Client: A phenylalanine on one of the target's strands lies right beneath my binder's first helix. The target is a DUF1805 domain-containing protein from Traorella, possibly just one domain of it.

The target sequence is MIDLKSIVIETERVIGLQIKLPFTLLIFVFNTKGFLCGNQLSIEAFKHNRASICIMSKSSTYEECLNSEVKAMNQSAIDKGIEIGMKGKKALMLMYEN

The starting minibinder is MSEEEEEELSEEEKRLAVRELRKIASFLLGNNDGELTEEEIERRAGSIEGRAALIMFRRAKEIARELA

Consultant: That is the target's F30, part of a hydrophobic sheet surface with L4, L17, I19 and F28. Every structure and outcome here comes from prediction, with variants judged by a modelled interface score and never by experiment.

Client: What does E20→M do in the binder's first helix?

Consultant: Predicted affinity is higher, and this becomes the working design. Both side chains rest on the target's F30, but methionine probably suits an aromatic ring better than a charged carboxylate does.

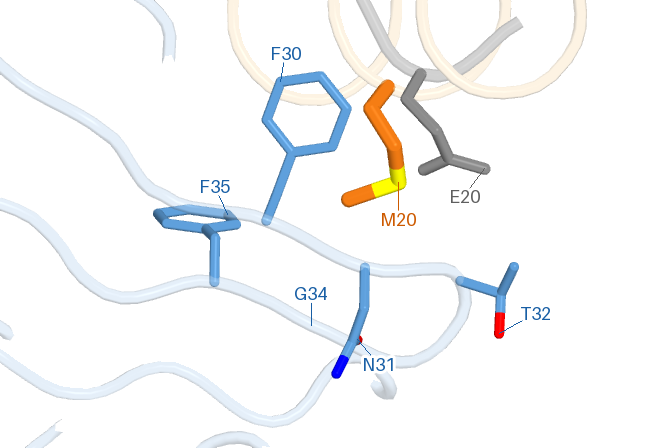
E20→M beside target F30 and T32, with the old side chain gray, the new one orange and target residues blue. Only one of the repeated predictions is pictured each time, with dashes for its possible hydrogen bonds; the discussion ignores those that don't recur across predictions.

Client: And M20→H?

Consultant: Computed binding goes down, so methionine stays. Histidine still meets the target's F30 and adds a hydrogen bond to the N31 backbone. Like glutamate, though, it is polar, which suggests this spot prefers hydrophobic contact.

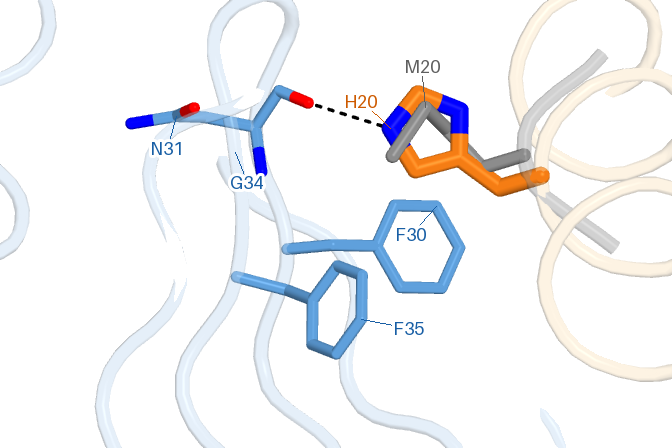
M20→H near target F30 and N31.

Client: What about L16→I, a turn earlier?

Consultant: It comes out far ahead in the prediction and is carried forward. Leucine touches the target's I15, F30, N31 and T32, while isoleucine keeps only I15 and T32. Meanwhile, binder M20 reaches target T32, binder I24 meets F30, and binder E7 forms a backbone hydrogen bond with target S6. The branched side chain may let its neighbors settle better.

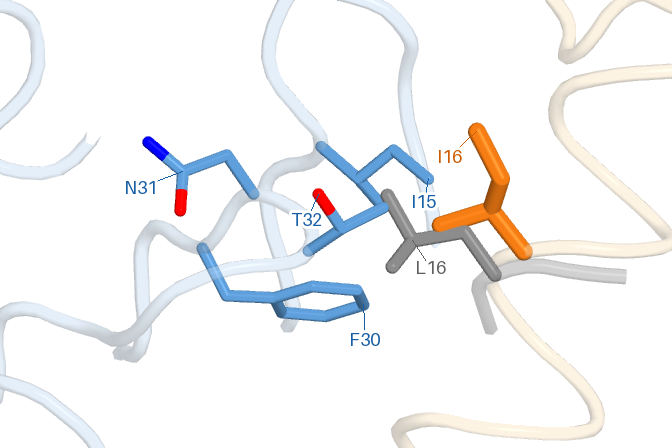
L16→I among target I15, F30, N31 and T32.

Client: How does M1→D/A17→D fare?

Consultant: Predicted affinity is much lower, with no reliable binding arrangement. The binder's M1 originally lies against target E63, and its A17 grazes I15 and F30. One aspartate could face a like charge and the other a cramped hydrophobic spot, but their effects cannot be separated.

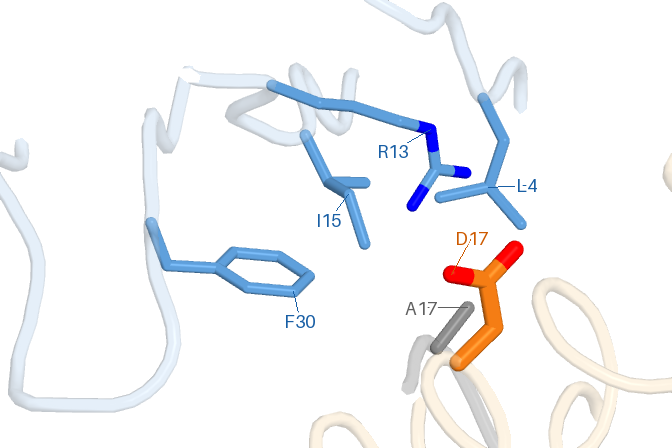
A17→D near target L4, I15 and F30.

Client: And E4→D in the opening loop?

Consultant: Computed binding is essentially unchanged, so glutamate remains. It touches the target's I7 and forms a salt bridge with K89, while sitting near the like-charged E63. The shorter aspartate makes no lasting contact, so perhaps the attraction and repulsion roughly cancel.

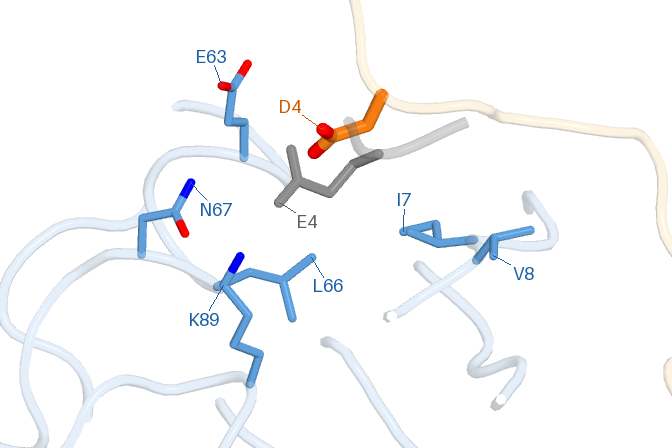
E4→D near target I7, E63 and K89.

Client: What happens with L21→W in the first helix?

Consultant: It is computed to be strongly unfavorable. Leucine fits against the target's L17, whereas with tryptophan the model cannot place the binder with confidence. The large ring probably lacks room against the sheet.

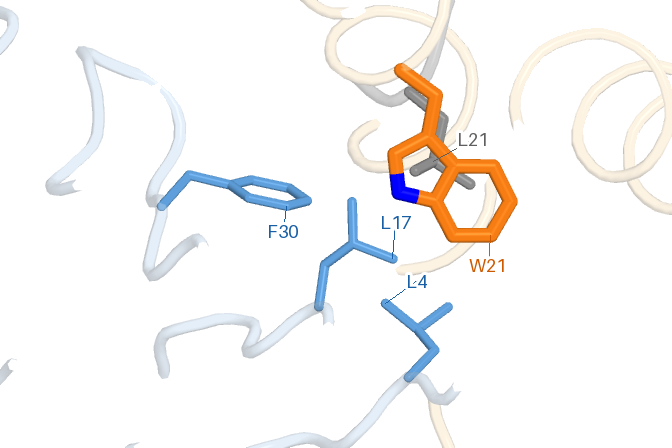
L21→W beside target L4, L17 and F30.

Client: How about E4→S/A17→E?

Consultant: This falls far behind in the prediction, again without a dependable pose. Serine is too short and uncharged to copy glutamate's bridge to target K89, but aspartate loses that bridge harmlessly. I suspect the acid replacing binder A17 beside target I15 and F30, although no variant isolates it.

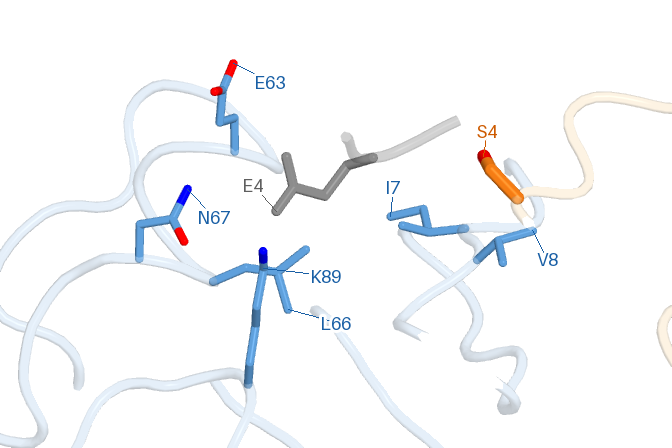
E4→S, with the variant laid onto the earlier design's pose, near target I7, E63 and K89.

Client: What does L9→W do, just before the first helix?

Consultant: Computed binding drops sharply. Tryptophan keeps leucine's contacts with the target's L4 and K5 and adds S6. However, binder E7 loses its backbone bond to target S6 and its salt bridge to R13, and binder I16 leaves target I15. Binder S2 and E3 find new partners, so the bulk seems to push the loop into a poorer arrangement.

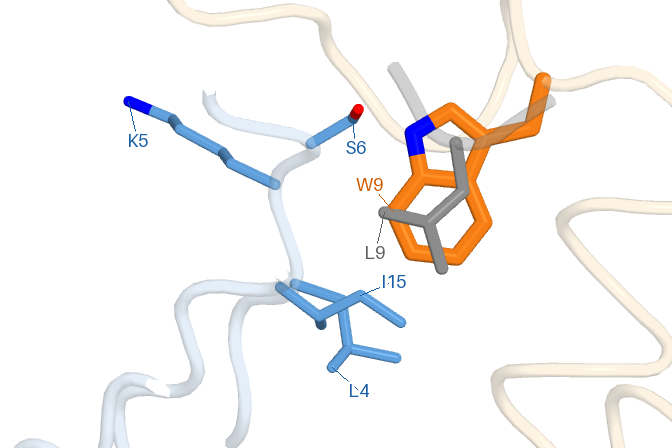
L9→W against target L4, K5 and S6.

Client: And L9→E?

Consultant: It is far inferior by the score, and no convincing complex emerges. A carboxylate presumably cannot replace leucine's hydrophobic contact with target L4, even with K5 nearby. Both size and polarity appear to matter here.

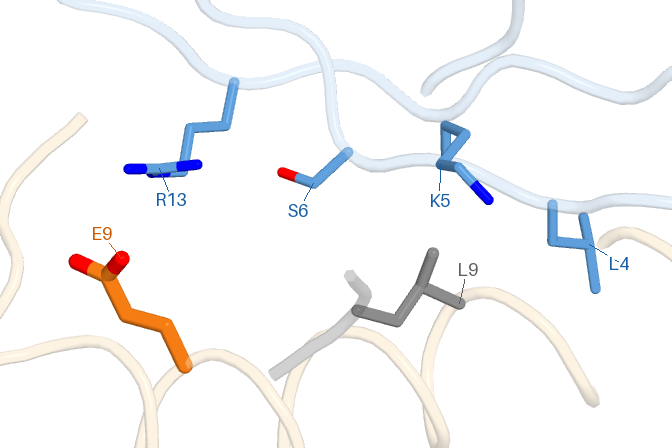
L9→E, with the variant laid onto the earlier design's pose, near target L4, K5 and S6.

Client: What about E13→S in the first helix?

Consultant: Predicted affinity is lower. Glutamate hydrogen-bonds to the target's S6, while serine only brushes R13 and I15. Binder E7 also loses its links to target S6 and R13, so the acid may help hold that loop in place.

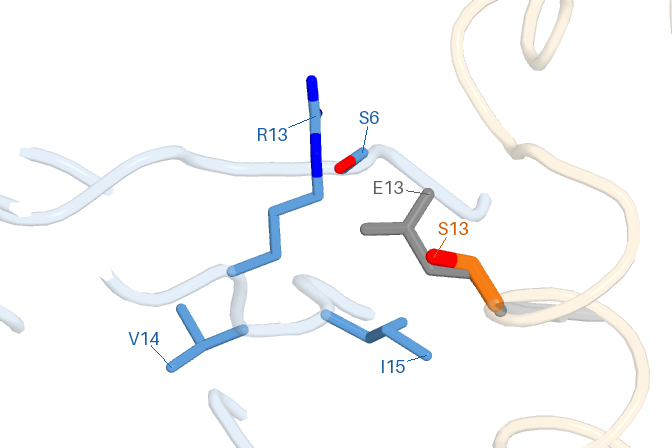
E13→S near target S6, R13 and I15.

Client: How does E6→A/I55→V compare?

Consultant: It comes out about level in the prediction and is not kept. In the loop, alanine retains target K5 but gives up Y62. In the third helix, valine touches the target's I2 and I19 just as isoleucine does, and binder I48 picks up target T24 and L26. The smaller pair seems to preserve enough packing.

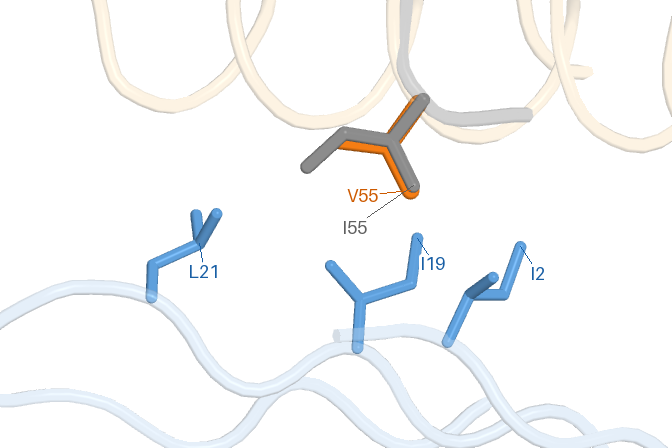
I55→V against target I2, I19 and L21.

Client: And E13→D?

Consultant: Computed binding holds steady, and the working design keeps glutamate. Aspartate preserves the hydrogen bond to target S6 and adds a salt bridge with target R13. Set beside serine, this suggests the carboxylate matters more than its exact reach.

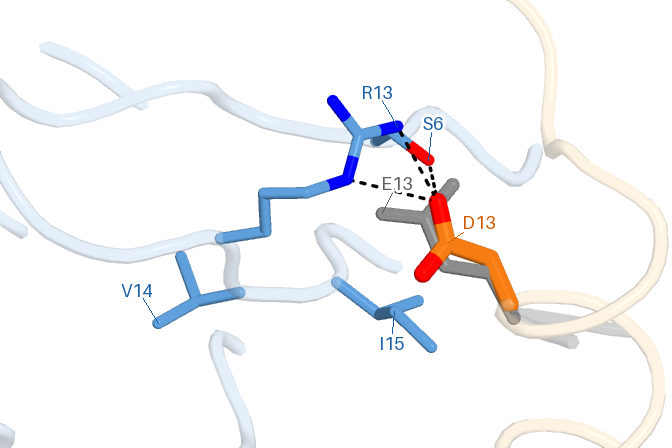
E13→D near target S6 and R13.

Client: What comes of N32→P/I48→M?

Consultant: The pair is computed to be favorable, and both mutations join the working design. In the loop after the first helix, proline stays against target N49 but loses asparagine's hydrogen bond. In the third helix, isoleucine barely reaches the target's L21 and L26, whereas the longer methionine settles against L26 and Q40. Better packing or a stiffer loop could explain the gain, so neither mutation gets sole credit.

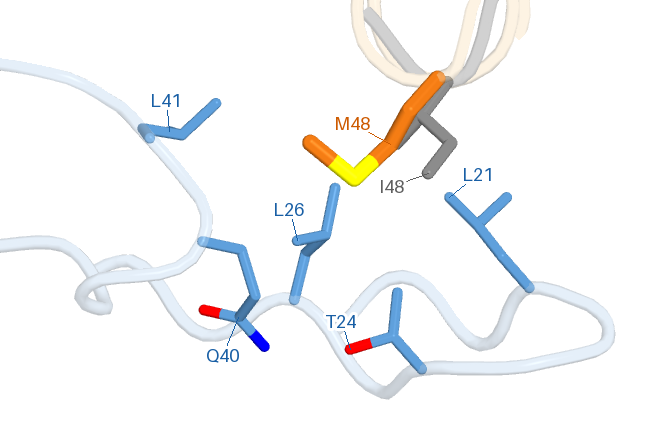
I48→M among target L21, L26 and Q40.

Client: How about E4→Q/P32→Q?

Consultant: Predicted affinity barely moves, so neither is adopted. Binder Q4 touches target E63 without charge repulsion, but loses glutamate's bonds to N67 and K89. Binder Q32 keeps proline's contact with target N49 and adds hydrogen bonds to it and the A45 backbone. Either these changes offset each other or neither matters much.

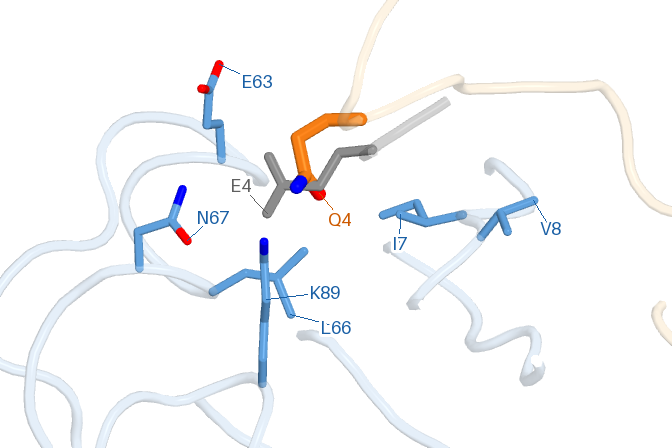
E4→Q near target E63, N67 and K89.

Client: What does F27→I do, late in the first helix?

Consultant: It is inferior by the score, so phenylalanine stays. The ring lies against the target's F46 and N49. Isoleucine keeps both and adds F35 and I53, so the contacts alone don't explain the loss. An aromatic face may simply fit F46 better.

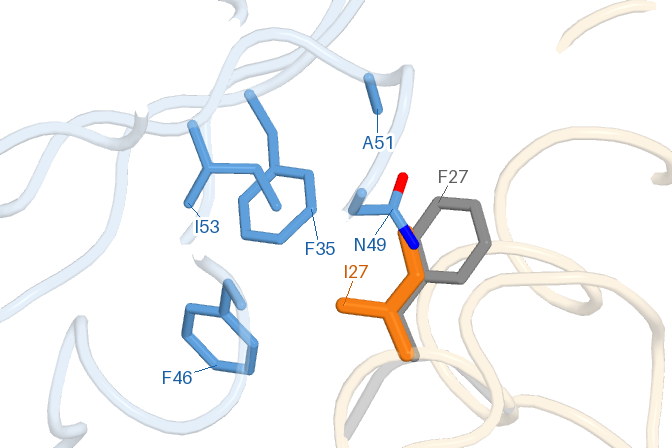
F27→I among target F35, F46, N49 and I53.

Client: And S2→L near the binder's N-terminus?

Consultant: It is neutral in the prediction and is left out. Serine skims the target's E10 and K89, and leucine likewise only skims E63, N67 and K89. These polar neighbors probably offer it little to pack against.

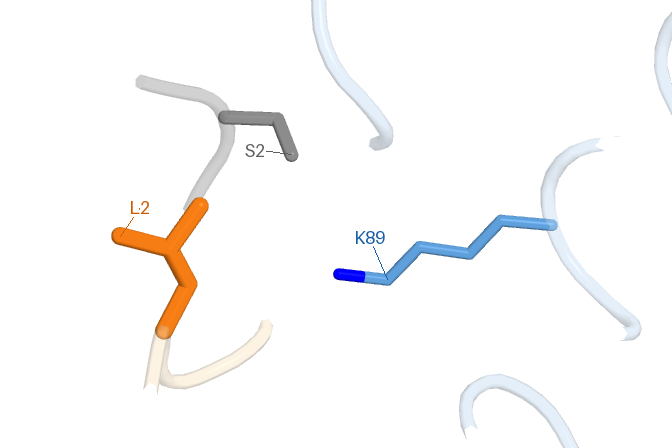
S2→L, with the old binder laid onto the new pose, near target K89.

Client: Which design is best overall?

Consultant: The one carrying L16→I/E20→M/N32→P/I48→M. Its predicted affinity is far higher than the starting design's, and its interface is modelled with confidence.

Its sequence is MSEEEEEELSEEEKRIAVRMLRKIASFLLGNPDGELTEEEIERRAGSMEGRAALIMFRRAKEIARELA

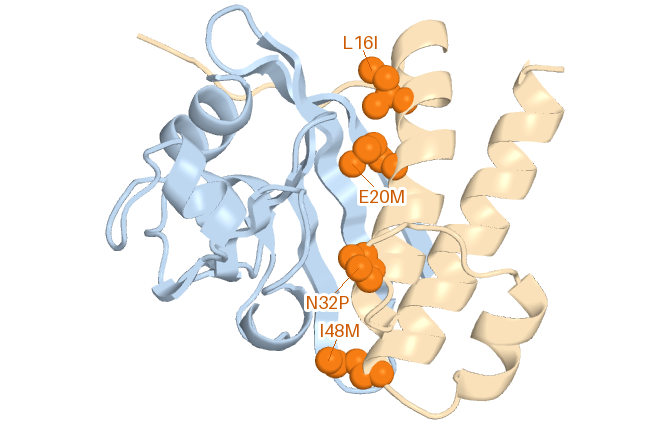
The whole final complex, with the target pale blue, the binder pale orange and side chains that differ from the start as orange spheres.

Client: So what does this target want from a binder?

Consultant: The predictions favor well-fitted hydrophobic side chains across the sheet. That means binder I16 on target I15 and T32, M20 on F30, leucines at 9 and 21 near L4, and an aromatic at 27 against F46. Binder I24, L28 and M56 cover target F28, though they are not varied here, and I55 covers I2 and I19. Binder M48 and P32 are favored as a pair.

At the edge, the predictions favor an acid at binder position 13 and backbone pairing between binder E7 and target S6, while positions 2 and 4 look forgiving. They argue against tryptophan at binder positions 9 and 21, glutamate at 9, polar residues at 20 and, less certainly, acids at 17.